Mutating a minibinder against a transketolase N-terminal domain

The target, a transketolase N-terminal domain-containing protein from Pseudomonadota: MRQQPVPGNGFAPLGLDDLREMARVNRLDVAAMFMAAGNGHFGSCYSCTEIVTALYFAVMRVDAASPDWPDRDRFVLGKGHAAPTLYSALIRRGFIPESWIPDFETRVGARLATHPSRRSQPGVDSSQGALGHGLSNACGMALAGRLDGRDYRVYAVLGDGELHEGSVWEAAAFAPKHRLDNLVAVVDRNGLCVDGRTDEVLPLEPLADRWRSFGWDVVETDGHDLATLVPILDVPRFDGSGRPRVVIARTVKGRGVSFMEDVRSWHADAISPAQYEALRVELREVLR

The starting 63-residue minibinder: MHLQIISQGAKEMLPNTKDREEKAKLIYDFLSTGSKEAEQALKDFLKKRGNEKGLEYFEEIVK

Predicted complex (target, then binder):
Amino acid sequence: MRQQPVPGNGFAPLGLDDLREMARVNRLDVAAMFMAAGNGHFGSCYSCTEIVTALYFAVMRVDAASPDWPDRDRFVLGKGHAAPTLYSALIRRGFIPESWIPDFETRVGARLATHPSRRSQPGVDSSQGALGHGLSNACGMALAGRLDGRDYRVYAVLGDGELHEGSVWEAAAFAPKHRLDNLVAVVDRNGLCVDGRTDEVLPLEPLADRWRSFGWDVVETDGHDLATLVPILDVPRFDGSGRPRVVIARTVKGRGVSFMEDVRSWHADAISPAQYEALRVELREVLR
Amino acid sequence: MHLQIISQGAKEMLPNTKDREEKAKLIYDFLSTGSKEAEQALKDFLKKRGNEKGLEYFEEIVK
């Protein structure tokens, strides 16, 4: 008799209320990591919390007891500063011990580093490379799955400022050419990058039309609405369309903590003990 | 540089079997050259292994 029970069972998606709770837990975990480090990219992490939560707790086929399971779905984090959001999902999914949270960026060789590494953190599918390379990596993973005759999906989360990188558009051309209908890109469209508002730095609109012209199946949605995200992300495993999907997810940098929402300074800011307590109260108050 | 990143992503997902390095080379040659020789070599590899789904996919993308 064989069956591999996993915490949160990847084949039994969480219901909507449990997903909302997991998103709140994710935000608390991220804050705890950044308290340990003394600073952090709260805005970038919190804009994609619901996207990552939906993927790991309602959509992706994964098994914490077998992190390299050949039929697992894969996740690529293209956003450079959102590693704690991924780490929290992996912790709560059972891949990474919760006891690693206080270790985030506390020293050279910390078990939770600024950037995910496949060799260092259980459950990480792709080490973070140079900005703009995540979608190219995801294309390779998706191609290998199709050539192996496997039905796994590959998900890549991209920052909208990352779309200023020309290599993203090279990958965007590659994926439809090779009929990678097992690839889903999610653009975390918060409108705010390191250099300011993305449309002021280098305009991206009309973004949906750009992706369509490359041959992608484009869906635009609210990136914080878990009920809408789940069915959009849960694409058929062998649908024969030949089209990769891009989800343009409208988000708010810093979403979920009132003093951080759409505030540029929280991109890379230190948090005081008083601010941390206010954050904890705000997030815990919803639990009650 | 683009094709090397894609090829690396593909190679990292290949199972650790005796023919992993051969498969990785065949994928790289296909992506980098696009030649009919590279296409045929990868087709033959998939046929020899009885990988019907992978072969069906590959034949579709090289049509």

The site centred on a target helix running through His133, Ser136, Gly140, Leu143 and Leu147, with Phe174, His178 and Arg179 nearby. All structures and binding changes here were computed, not measured. Each trial mutated the running best, initially the starting binder.

Trial 1. Lys53Glu + Phe58His replaced a lysine grazing target Arg146 and a ring resting on target Leu147. The pair yielded a looser predicted binder. Glu53 formed a salt bridge with target Arg2, but His58 hardly reached Leu147, suggesting that the charge pair could not repay lost hydrophobic packing.

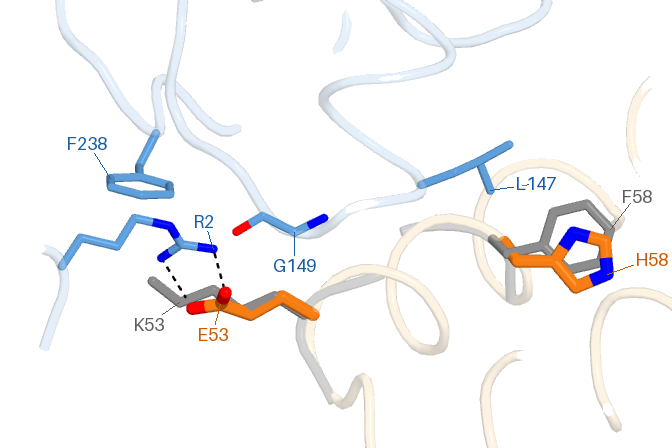
Lys53Glu + Phe58His near target Arg2 and Leu147, with old side chains gray, new ones orange and target residues blue. Only one of the repeated predictions is pictured each time, with dashes for its possible hydrogen bonds; the text goes by what most predictions agree on, which may be fewer bonds.

Trial 2. Ala10Ser + Leu42Thr changed an alanine lying against target Gly140 and a leucine without steady target contact. Relative to the running best, the predicted interaction became much weaker. Ser10 still met Gly140, while binder Leu31 lost target Leu143. Added polarity may have disturbed the interface or the binder's own packing.

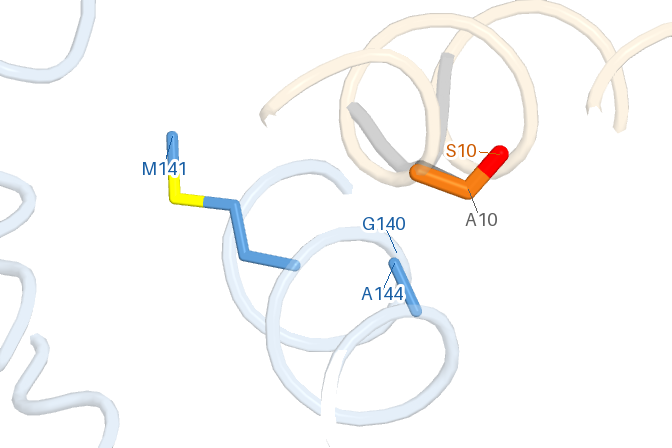
Ala10Ser beside target Gly140, Met141 and Ala144.

Trial 3. Ala10Gly + Pro15Ala removed the methyl on target Gly140 and a proline brushing target Asp148. Put simply, the binder was predicted to stick less tightly. It adopted a different pose, with neither new residue holding the target. Both mutations add backbone flexibility, a possible cost.

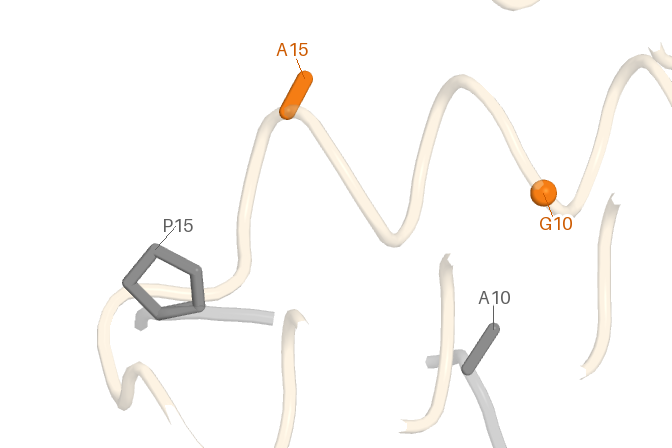
Ala10Gly + Pro15Ala, with the old binder laid onto the new pose.

Trial 4. Gly9Ala + Ala10Lys + Leu31Glu altered two residues facing target Gly140 and a leucine packed against target Leu143 and Phe174. They yielded a looser binder in the model. In a shifted pose, Ala9 met Gly140, Lys10 had no lasting partner, and Glu31 hydrogen-bonded to target His178. Charges probably suited this nonpolar surface poorly.

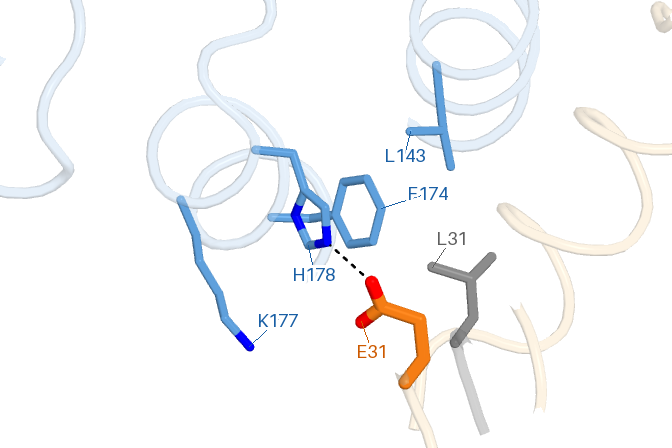
Leu31Glu among target Leu143, Phe174 and His178.

Trial 5. His2Gln + Gly9Leu replaced a histidine against target Glu170 and a glycine skimming target Gly140. The computed interaction became weaker. Gln2 lost contact, while Leu9 reached target Gly140, Leu143 and Ala144. Its bulk may have displaced the first helix, since binder Ile6 left target Ser136 and Phe174.

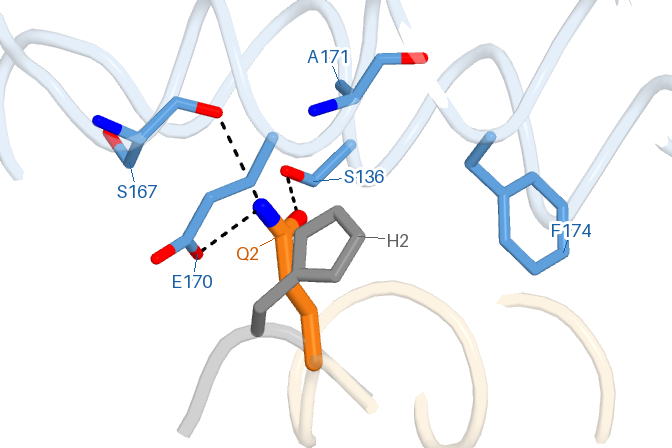
His2Gln near target Glu170 and Phe174.

Trial 6. Lys23Leu + Leu31Val + Ile61Arg changed the salt-bridge partner of target Asp148, the leucine on target Leu143 and Phe174, and an isoleucine against target His178 and Arg179. The binder was predicted to stick far less tightly. The bridge vanished, Val31 kept only Phe174, and Arg61 merely grazed the like-charged Arg179. Any of these could have contributed.

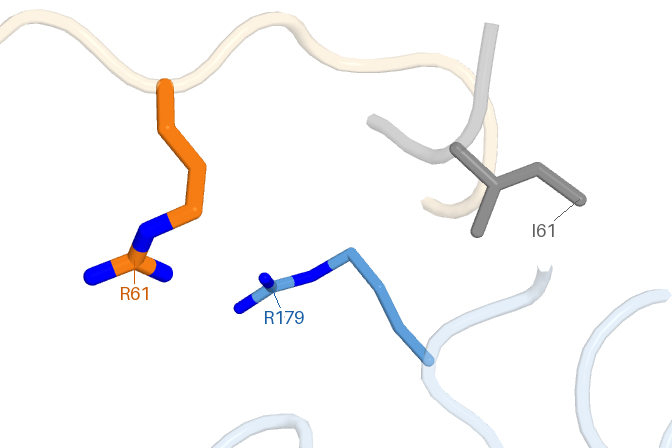
Ile61Arg near target Arg179, with the old binder laid onto the new pose.

Trial 7. Ile6Ser + Lys23Arg + Glu60Trp replaced residues touching, respectively, target Ser136, Cys139 and Phe174; Asp148; and Arg179. They yielded a much looser predicted binder. Arg23 preserved the salt bridge and Trp60 lay against Arg179, but Ser6 lost its hold and the pose shifted. Losing the hydrophobic side chain at position 6 was a plausible cause.

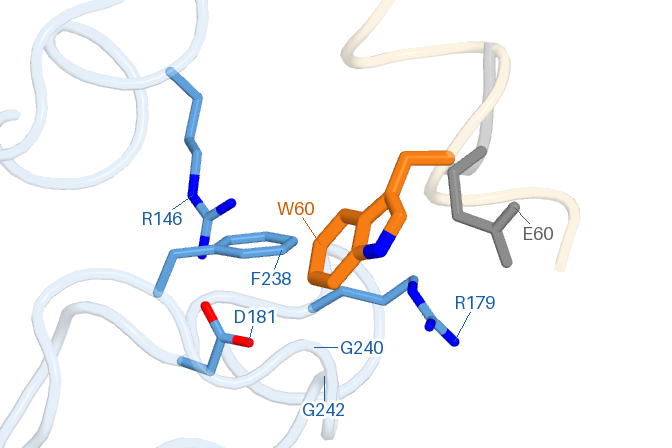
Glu60Trp near target Arg179 and Gly242.

Trial 8. Leu46Phe + Phe58Leu swapped a leucine just reaching target Leu147 and a phenylalanine packed against it. The modelled interaction became much weaker. Both new residues touched Leu147, yet the pose shifted and binder Ile5 and Ile6 left target Ser136. Shape apparently mattered as well as hydrophobicity.

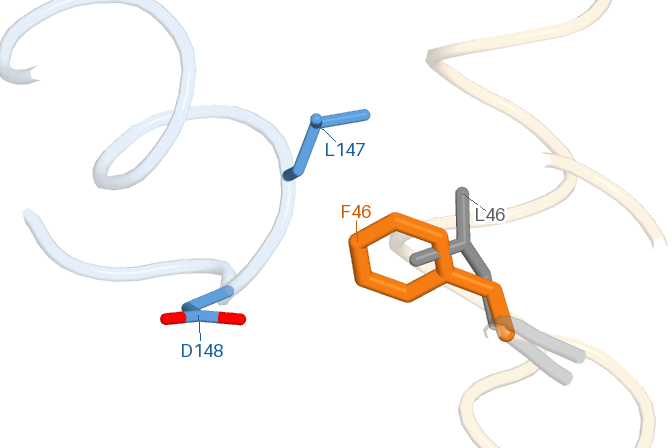
Leu46Phe near target Leu147 and Asp148, with the old binder laid onto the new pose.

Trial 9. His2Lys + Ala10Leu + Ile27Val changed residues resting on target Glu170, Gly140 and Leu147, respectively. The binder was expected to stick far less tightly. It took a different pose, with Lys2 and Leu10 out of steady contact and Val27 only brushing target Leu143. Leucine may have been too large for the close approach to Gly140.

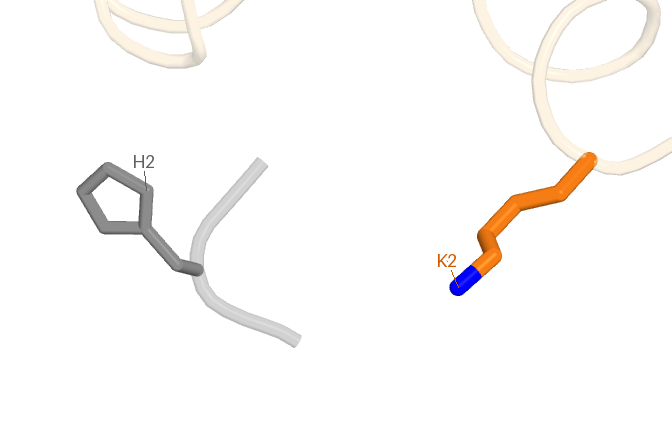
His2Lys, with the old binder laid onto the new pose.

Trial 10. His2Phe + Leu31Tyr replaced the histidine on target Glu170 and the leucine on target Leu143 and Phe174. The pair yielded a much looser predicted binder. Both rings packed against Phe174, and Tyr31 hydrogen-bonded to target His178, though binder Glu12 lost a backbone hydrogen bond to target Arg118. These contacts did not explain so large a drop.

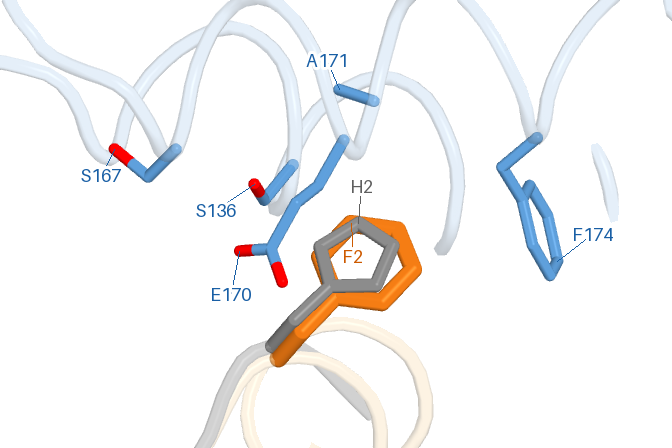
His2Phe among target Ser136, Glu170, Ala171 and Phe174.

Trial 11. Gly54Gln + Tyr57Gln changed a glycine skimming target Leu147 and a tyrosine that packed against target Leu143, Arg146 and Leu147 and hydrogen-bonded to the target His178 backbone. The predicted interaction became much weaker. No reliable pose emerged; loss of the ring or crowding at position 54 might have been responsible.

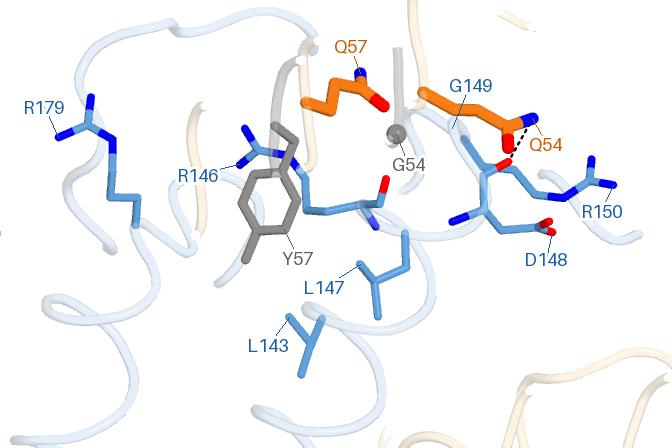
Gly54Gln + Tyr57Gln near target Leu143, Arg146 and Leu147.

Trial 12. His2Tyr + Tyr57Phe altered the histidine on target Glu170 and removed the hydroxyl from that same tyrosine. The binder was predicted to stick about as before, so the running best stayed. Tyr2 met Glu170 and target Phe174, while Phe57 kept the packing without the hydrogen bond. The ring therefore seemed more important than its hydroxyl. Tolerance of tyrosine at position 2 also cast suspicion on Leu31Tyr in trial 10.

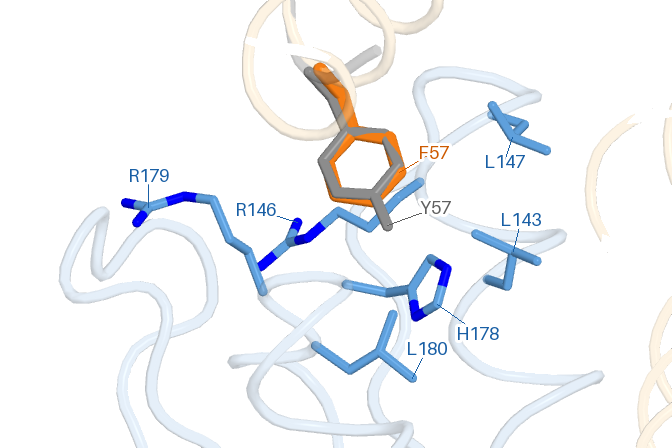
Tyr57Phe among target Leu143, Arg146, Leu147 and Arg179.

Trial 13. Ile5Asn + Ile6His + Leu14His replaced isoleucines against target His133, Ser136 and Asn137 (Ile5) and Ser136, Cys139 and Phe174 (Ile6), and a leucine grazing target Ala144. They yielded a far looser binder in the model. The pose was uncertain, perhaps because so much nonpolar surface had turned polar at once.

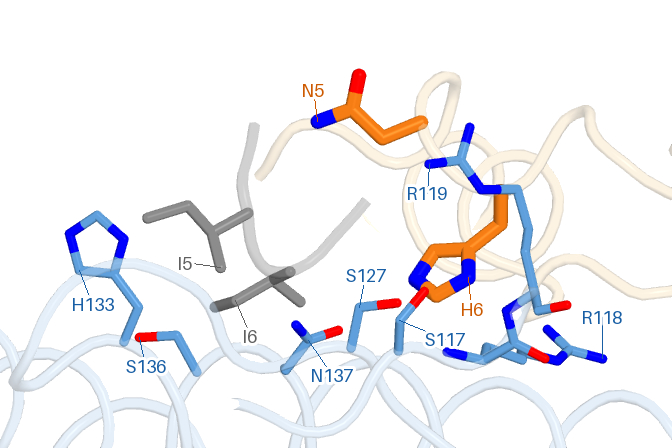
Ile5Asn + Ile6His near target His133, Ser136 and Asn137, with the variant laid onto the earlier pose.

Trial 14. Ile6Val + Leu42Met + Leu46Met changed the isoleucine on target Ser136, Cys139 and Phe174, a leucine with no steady partner, and one just reaching target Leu147. The predicted interaction became stronger, and this variant became the running best. Val6 kept the same partners, both methionines packed against Leu147, and binder Leu3 reached Phe174. Flexible nonpolar chains may have fitted around Leu147 better, though no mutation was isolated.

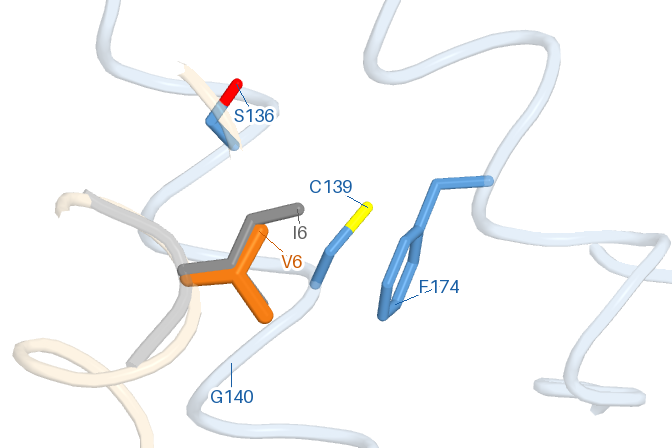
Ile6Val against target Ser136, Cys139 and Phe174.

Trial 15. Met13Ala + Asn51Pro replaced a methionine against target Arg74 and Met141 and an asparagine hydrogen-bonded to the target Leu147 backbone. The binder was predicted to stick more tightly, and both mutations were carried forward. Ala13 kept Met141 and made a backbone hydrogen bond with Arg74; Pro51 rested on target Asp148. Binder Leu14 settled onto target Ala144, although Met42 left Leu147 and Glu12 lost its bond to target Arg118. A closer approach or a stiffer loop could explain the gain.

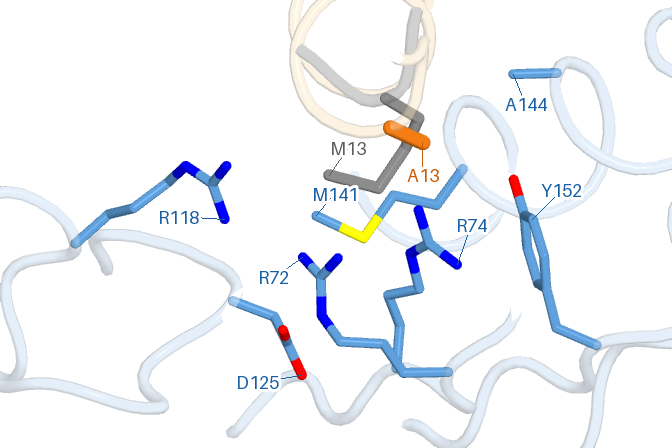
Met13Ala near target Arg74, Met141 and Ala144.

Trial 16. Met1Glu + Ile5Asn + Glu12Gln changed a free terminal methionine, the isoleucine on target His133, Ser136 and Asn137, and a glutamate brushing target Arg118. They yielded a predicted binder roughly equivalent to the running best and were not kept. Asn5 hydrogen-bonded to His133 and, through backbone, to Asn137, while Glu1 and Gln12 made only glancing contact. This polar patch seemed to accept asparagine, pointing to Ile6His or Leu14His in trial 13.

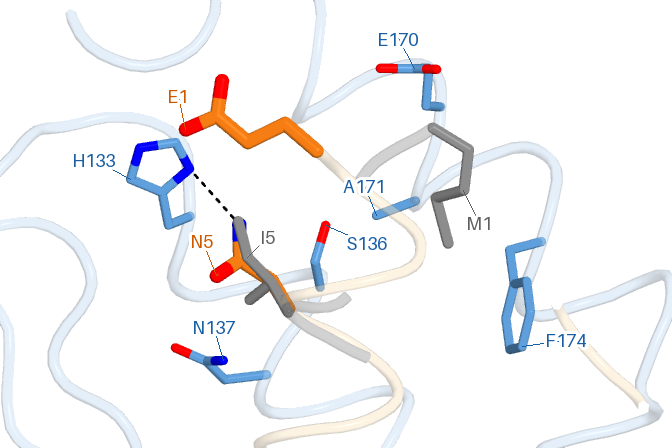
Met1Glu + Ile5Asn near target His133, Ser136 and Asn137.

Trial 17. Ala10Tyr + Glu12Ser + Met46Glu replaced the alanine on target Gly140, the glutamate near target Arg118, and the methionine on target Leu147. The computed interaction became much weaker. Tyr10 spread across Gly140 to target Ala144 and Leu147, Ser12 touched little, and Glu46 lost contact. Binder Tyr57 also left target Leu143. The bulky ring and the charge beside a hydrophobic patch were both plausible causes.

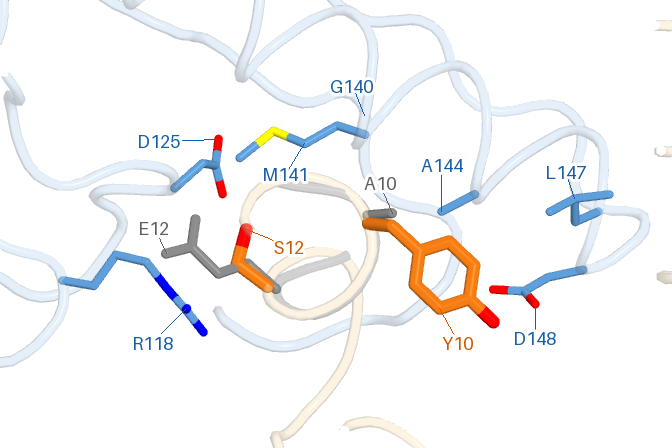
Ala10Tyr + Glu12Ser near target Arg118, Gly140 and Leu147.

The overall best came from trial 15. It carried Ile6Val + Met13Ala + Leu42Met + Leu46Met + Asn51Pro, had a confidently modelled interface, and was predicted to bind more tightly than the start.

Its sequence: MHLQIVSQGAKEALPNTKDREEKAKLIYDFLSTGSKEAEQAMKDFMKKRGPEKGLEYFEEIVK

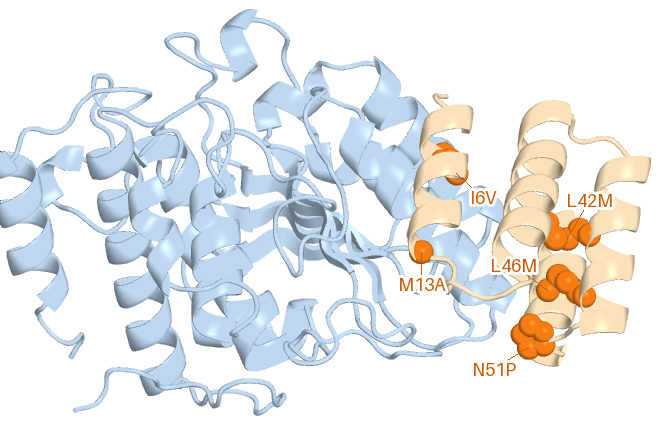
The final complex, with the target pale blue, the binder pale orange and the mutated side chains as orange spheres.

The predictions favored well-fitted hydrophobic cover of target Leu143, Leu147 and Phe174: valine or isoleucine at binder position 6, Leu31, an aromatic ring at 57, and Ile27, Met46 and Phe58 around Leu147. They favored alanine at binder position 10, opposite target Gly140, since every variant replacing it fared worse. The best design also had small Ala13 near target Arg74, Pro51 on target Asp148, Lys23 bridging to Asp148, and Ile61 against target His178 and Arg179. Binder positions 2 and 5 appeared more tolerant.

The predictions argued against bulk at binder positions 9 and 10, polar residues at 6, 31, 46 or 58, and trusting extra contacts alone. Because mutations always came in groups, these preferences for individual positions remained inferences.